# Interface mutations in a nanobody designed against a DUF3791 protein

## The starting interface

The starting design was a 125-residue nanobody (VHH) modelled against a largely helical surface of a DUF3791 domain-containing protein from Bacteroidales. All structures and binding outcomes described here were computational predictions, and none was measured.

Target sequence: MDKEIHNKVEYVVAIISEFAKAKHLTQSQAFRYLRRFKGISLINLHYNIMHTLRMEDVLDDLTAYCRRQGGAIA

Starting nanobody: EVQLVESGGGVVQPGGSLRLSCAASGFTFSSSVMYWYRQAAGIERELIAAIRRDGKTNYVDSVKGRFTISRDNSENTMYLQMNSLRAEDTGLYYCARSTGGSKYLLIALDLIDSWGQGTLVTVSS

Co-folded model of the target and the binder:
């Protein structure tokens, strides 16, 4: 397995878990929300710089991005 | 009209240094997120560094510790100090900006709308 693909998958899983915790959602709810409002696509697109950010900043950015895409979670 | 003009590229030996400049006009520089990208032959243009309105910086792993992005809002100019240069750093270096006053890096990256023409950096023995 490509090491970069493995690391990206682990990162995506970590973000979903932290987003779920921060927003008081189940992991399934967080995943479906992030997928629906382009959050998962954003992570895949910008992984190379994004994993260098603090998780707190990532969650803030994702929250704002998903709201711009039509999501309601603040 | 938004204009971004890169300069400072050249030929340098491995281990050497160069300082790139990006002169900006036609927008409120101090409220923009600014970026350096590079493009090596046969490769897609890649982000290497970003600097936000408040001066906070981010770097991809391949340049972290060797490159320093900075900005001078009074001169509407962004800089890239490149140290410990390697052959793989050879490429065309572009500055870019995103519109709006967003402080969020990921939103700002989605909003990049302006690019310079690039300045060539060649690292060869």
């Amino acid at each position: 397995m490509d090491k970069e693909i493995h690391n990206k998958v682990e990162y995506v899983v970590a973000i979903i878990s932290e987003f779920a915790k921060a927003k008081h959602l189940t992991q399934s709810q967080a995943f479906r929300y992030l997928r629906r409002f382009k959050g998962i696509s954003l992570i895949n697109l910008h992984y190379n710089i994004m994993h260098t950010l603090r998780m707190e900043d990532v969650l803030d950015d994702l929250t704002a991005y998903c709201r711009r895409q039509g999501g309601a979670i603040a | 009209e938004v204009q971004l003009v890169e300069s400072g590229g050249g030929v340098v030996q491995p281990g050497g240094s160069l300082r790139l400049s990006c002169a900006a006009s036609g927008f409120t520089f101090s409220s923009s997120v600014m970026y350096w990208y590079r493009q090596a032959a046969g490769i897609e243009r890649e982000l290497i560094a970003a600097i936000r309105r408040d001066g906070k910086t981010n770097y991809v792993d391949s340049v972290k510790g060797r490159f320093t992005i900075s900005r001078d809002n009074s001169e509407n100019t962004m800089y890239l100090q490149m140290n410990s240069l390697r052959a793989e750093d050879t490429g065309l270096y572009y500055c870019a900006r995103s519109t709006g006053g967003s402080k969020y890096l990921l939103i700002a990256l989605d909003l990049i709308d302006s690019w310079g023409q690039g300045t060539l950096v060649t690292v060869s023995s």

Residues are numbered sequentially along each chain, without an antibody numbering scheme, and all mutations were in the binder.

CDR3 supplied most of the interface. Its Y104 lay against target D60, D61 and A64, its L105 against target L53, and its L106 against target L42, M50 and D61. Both leucines also made backbone hydrogen bonds to target D61. Further along the loop, I107 met target A64, Y65 and R68, L109 met target H46, and D110 met target Y65. Outside CDR3, binder L47, N58 and V60 rested on the target loop containing N48 and I49, and the binder's own D61 hydrogen-bonded to target H51.

Each mutant was made from the running best, initially this design, and compared with it.

## CDR3 along the target helices

L109H+D110L was inferior by the score. It replaced the CDR3 residues that had rested on target H46 and Y65, making one more polar and the other hydrophobic. The mutant could not be placed reliably on the target, so the cause remained unclear.

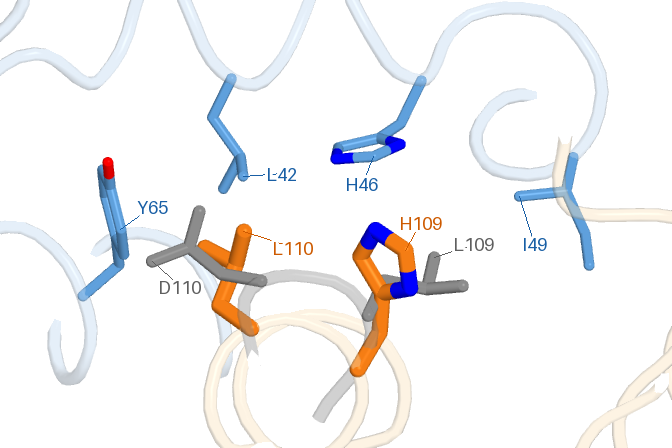
L109H+D110L near target L42, H46, I49 and Y65, with old side chains in gray, new ones in orange and target residues in blue. Throughout, dashed lines are the polar contacts of just the one model drawn; the text follows the consensus of the predictions, so the two can differ.

Y104T+D110S was predicted to be tolerated, but offered no gain and was not kept. Threonine retained only target D61 among the tyrosine's partners, and serine merely grazed target Y65. The lost packing apparently mattered little in this design.

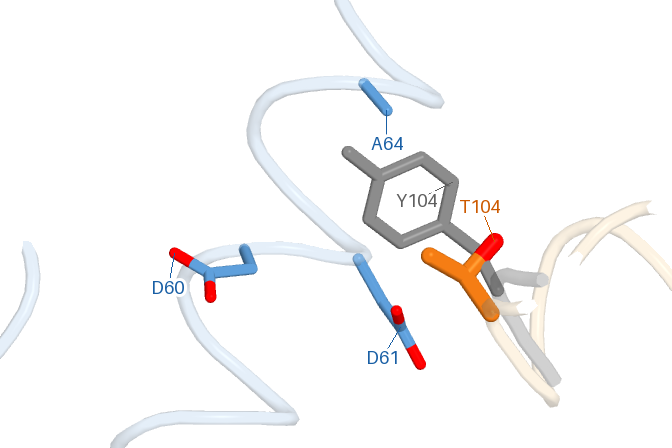
Y104T beside target D60, D61 and A64.

L105Y+L106F was predicted to destabilize the complex. The two leucines had covered a hydrophobic patch formed by target L42, M50 and L53. Aromatic rings may have been too bulky there, although no dependable binding geometry emerged to support this.

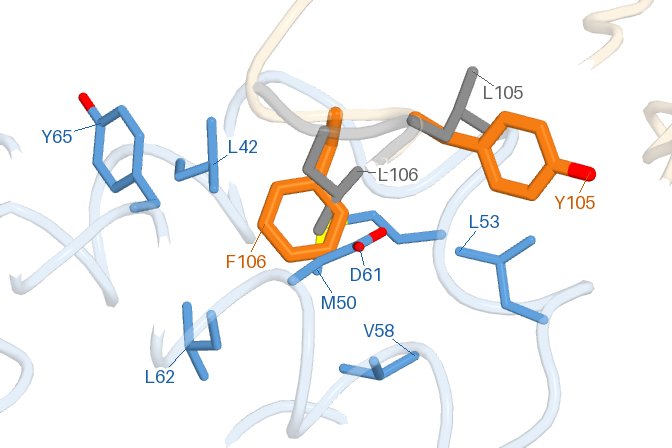
L105Y+L106F with target L42, M50, L53, V58 and D61.

The score also ranked Y104I+L105Y as inferior. The model left it uncertain whether the earlier packing on target L53, D60, D61 and A64 survived. Tyrosine at binder position 105 was common to this mutant and the last, making it a suspect, but it was never tested alone.

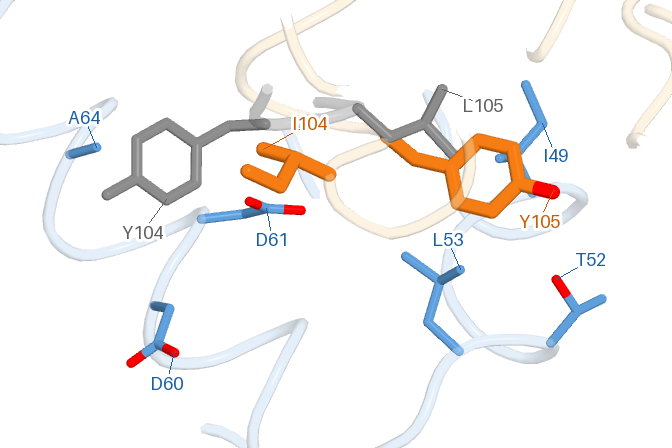
Y104I+L105Y near target T52, L53, D60, D61 and A64.

On its own, Y104V was predicted to be neutral, and the starting design remained the running best. Valine gave up target D60 but still reached D61 and A64, suggesting that a small hydrophobic side chain sufficed in this setting.

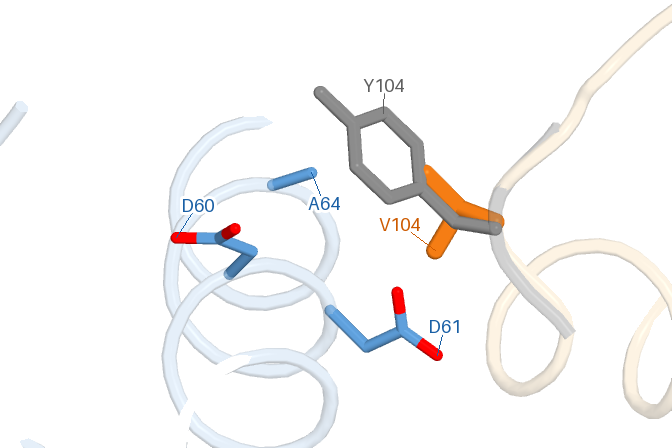
Y104V against target D60, D61 and A64.

## CDR2 and the flanks of CDR3

K56R+L111E was predicted to be strongly advantageous and became the running best. In CDR2, K56 had only brushed target D57, whereas arginine formed a salt bridge with it, despite lying near the positive target R54. In CDR3, L111 had hardly reached target R68, whereas glutamate formed a salt bridge with it and lay against target Y65. Charge pairing plausibly drove the gain, though the two contributions were not separated.

The nanobody also shifted on the target. Binder N58 gained hydrogen bonds to target T52, including its backbone, and binder L106 exchanged target L42 for H46. Binder L105 and I107 lost their packing on target L53 and A64, respectively.

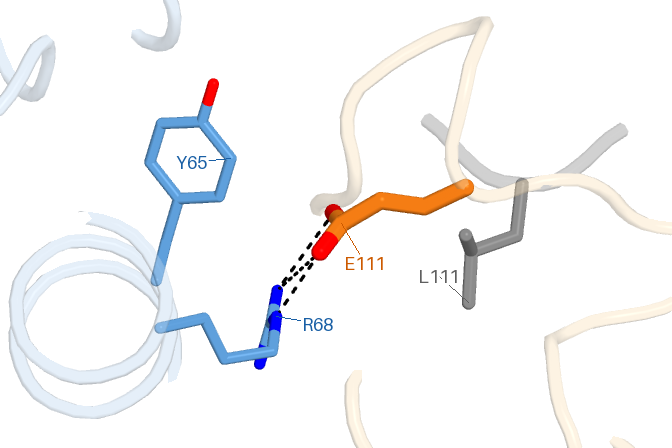
L111E with target Y65 and R68.

L105V was superior by the score and was carried forward. The leucine had been left with just its backbone hydrogen bond to target D61. Valine kept that bond and restored contact with target L53, while framework L47 gained contact with target H46. The shorter, β-branched side chain probably fitted the shifted interface better.

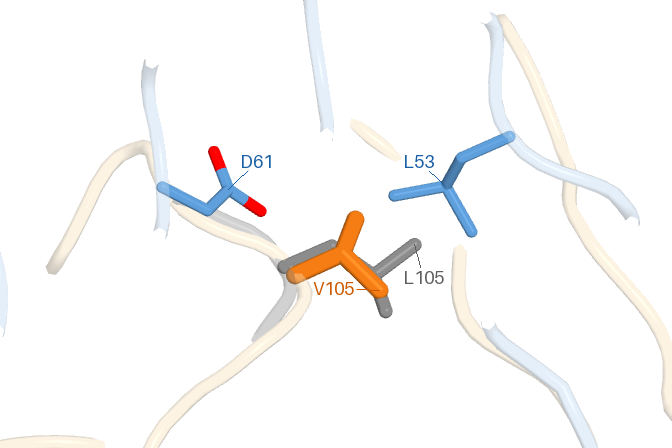
L105V beside target L53 and D61.

For R56I+Y104L, the prediction was severely damaging. Isoleucine could not pair with target D57 and found no lasting partner. Leucine at 104 touched target D60 and D61 instead of D61 and A64, and binder L106 lost contact with target V58. The missing salt bridge was a likely cause, but the tyrosine replacement may also have contributed.

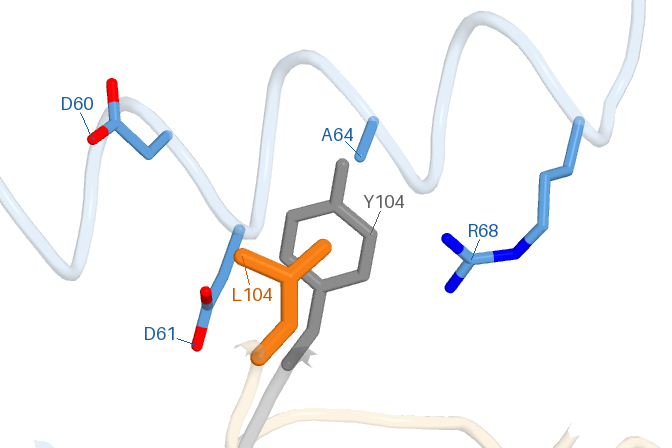
Y104L near target D60, D61, A64 and R68.

Y59S+G100I was predicted to stabilize the complex, and both mutations joined the running best. CDR2 position 59 only skimmed target I49 and T52, as either tyrosine or serine. In CDR3, G100 had made no persistent contact, whereas isoleucine leaned on target R68, whose methylene chain offers nonpolar surface. This added packing was the likelier explanation, although neither mutation was made singly.

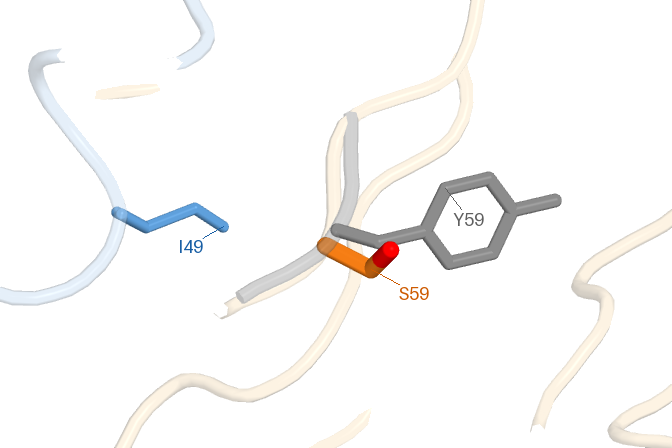
Y59S next to target I49.

## The middle of CDR3 and the hydrophobic patch

L106W+I107D was far inferior by the score. Binder L106 had nestled among target H46, M50, L53, V58 and D61, while binder I107 made a backbone hydrogen bond to target H46. No trustworthy arrangement was obtained for the mutant. Tryptophan may have overfilled the site, and aspartate may have been costly to desolvate beside it.

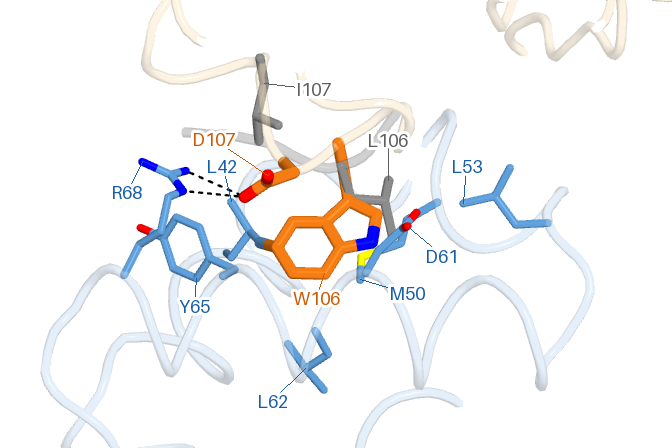
L106W+I107D with target L42, M50, L53, D61, Y65 and R68.

I107F+L109W was predicted to destabilize the complex greatly. Position 107 lost its backbone hydrogen bond to target H46, and the phenylalanine made only glancing contact with target L42, H46 and R68. Tryptophan did not maintain even the leucine's faint contact with target L45. Packing of binder L47 on target H46 and of binder L106 on target V58 also disappeared, suggesting that the added bulk unseated the loop.

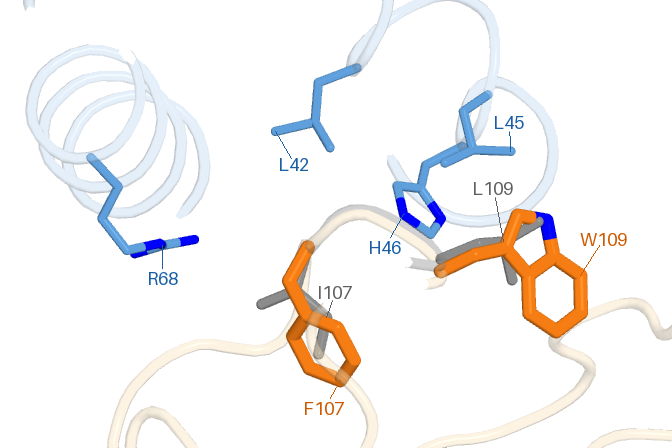
I107F+L109W near target L42, L45, H46 and R68.

S59T+L106I proved inferior to the running best by the score. Threonine stayed as peripheral to target I49 and T52 as serine had been. Isoleucine preserved the backbone hydrogen bond and most of the leucine's packing, but traded target V58 for L42. The patch may therefore have been sensitive to side-chain branching, although an effect of S59T could not be excluded.

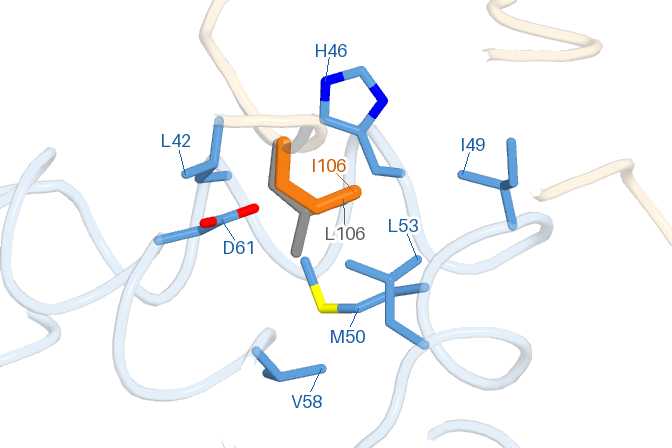
L106I among target L42, H46, M50, L53, V58 and D61.

V105R+L106I was predicted to be highly damaging. Both original residues had touched target L53 and made backbone hydrogen bonds to target D61, but their replacements could not be positioned with confidence. The larger penalty than in the preceding mutant suggested that a long, charged side chain at 105 suited this hydrophobic contact poorly.

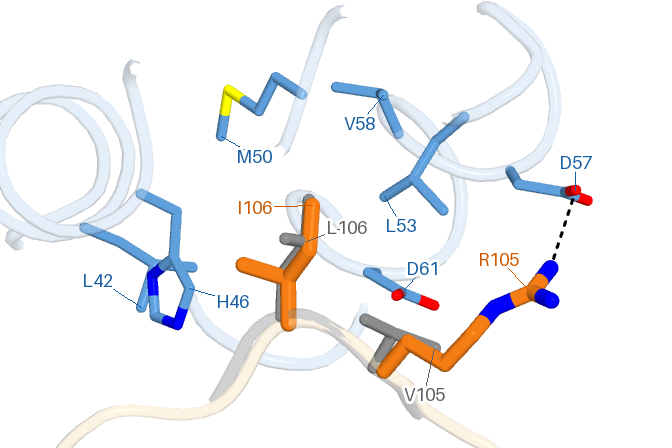
V105R+L106I with target M50, L53, D57, V58 and D61.

## The helix face at target D61, A64 and R68

Y104T, made alone this time, was inferior by the score. In the running best, the tyrosine spanned target D61, A64 and R68, whereas threonine reached only D61. The same mutation had been tolerated alongside D110S in the starting design, where the tyrosine did not rest on target R68. The ring's value thus seemed to depend on the surrounding interface.

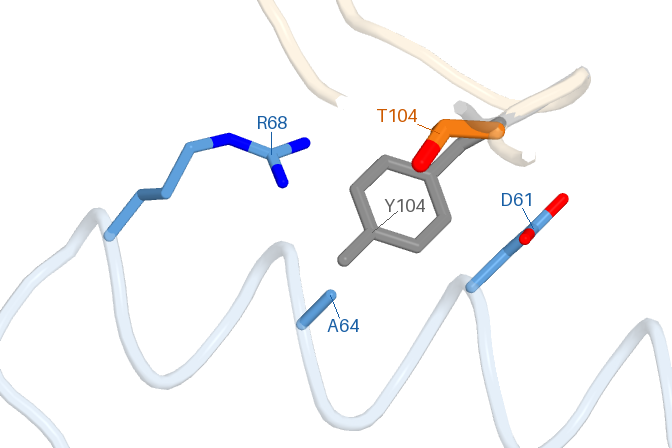
Y104T beside target D61, A64 and R68.

With Y104F+L106I, the complex was predicted to be destabilized. Phenylalanine, which lacks the tyrosine hydroxyl, held target D61 and A64 but lost R68, and isoleucine again swapped target V58 for L42. Either change could have accounted for the result.

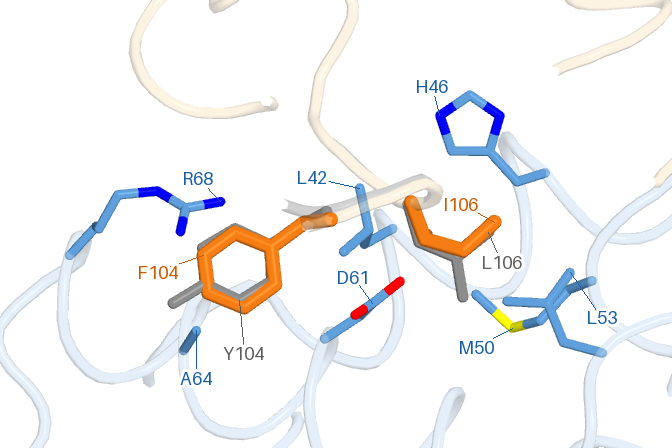
Y104F+L106I with target L42, M50, L53, D61, A64 and R68.

V33N+Y104L was markedly inferior by the score. Position 33, in CDR1, had no stable target contact before or after, and leucine at 104 retained only target D61. The salt bridge between binder R56 and target D57 was also lost. That loss may have deepened the penalty, but the contacts did not explain how it arose.

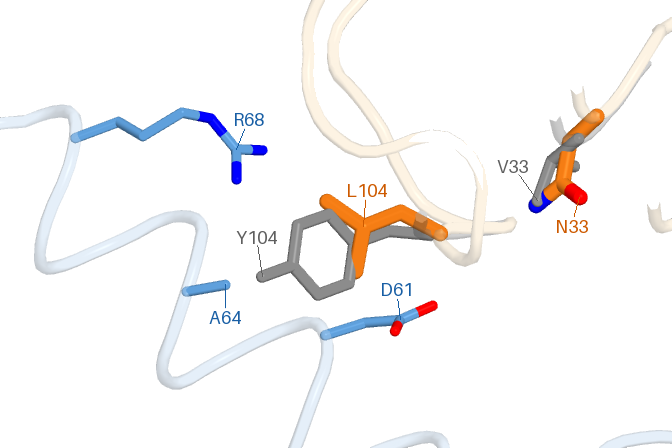
V33N+Y104L with target D61, A64 and R68.

## The complete interface

The best design overall carried K56R+Y59S+G100I+L105V+L111E. It was far superior to the starting design by the score, and its interface was predicted with confidence.

Final nanobody: EVQLVESGGGVVQPGGSLRLSCAASGFTFSSSVMYWYRQAAGIERELIAAIRRDGRTNSVDSVKGRFTISRDNSENTMYLQMNSLRAEDTGLYYCARSTIGSKYVLIALDEIDSWGQGTLVTVSS

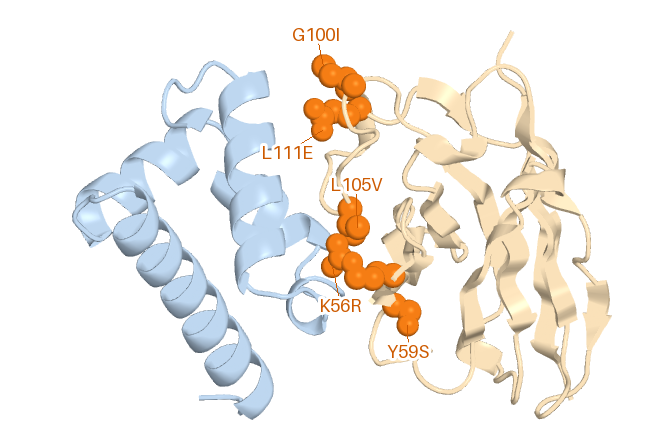
The final complex, with the target in pale blue, the binder in pale orange and side chains that differ from the start as orange spheres.

The predictions favored a compact aliphatic centre in CDR3, with V105 on target L53 and L106 among target H46, M50, L53 and V58. Backbone hydrogen bonds tied binder positions 105 and 106 to target D61, and position 107 to target H46. Complementary charges flanked this centre: binder R52 and R56 paired with target D57, and binder E111 with target R68. That arginine also offered a packing surface to binder I100 and Y104. Binder E46, L47, N58, V60 and D61 engaged the target segment from H46 to L53, but were never varied.

For this target, the predictions therefore favored valine at binder position 105, leucine at 106, arginine at 56, glutamate at 111, isoleucine at 100 and, with these in place, tyrosine at 104. They disfavored mutants that brought aromatic or charged side chains into positions 105 to 107, replaced L106 with isoleucine, put a ring at 109 or lost the salt bridge from position 56 to target D57, although these cautions all rested on paired mutations.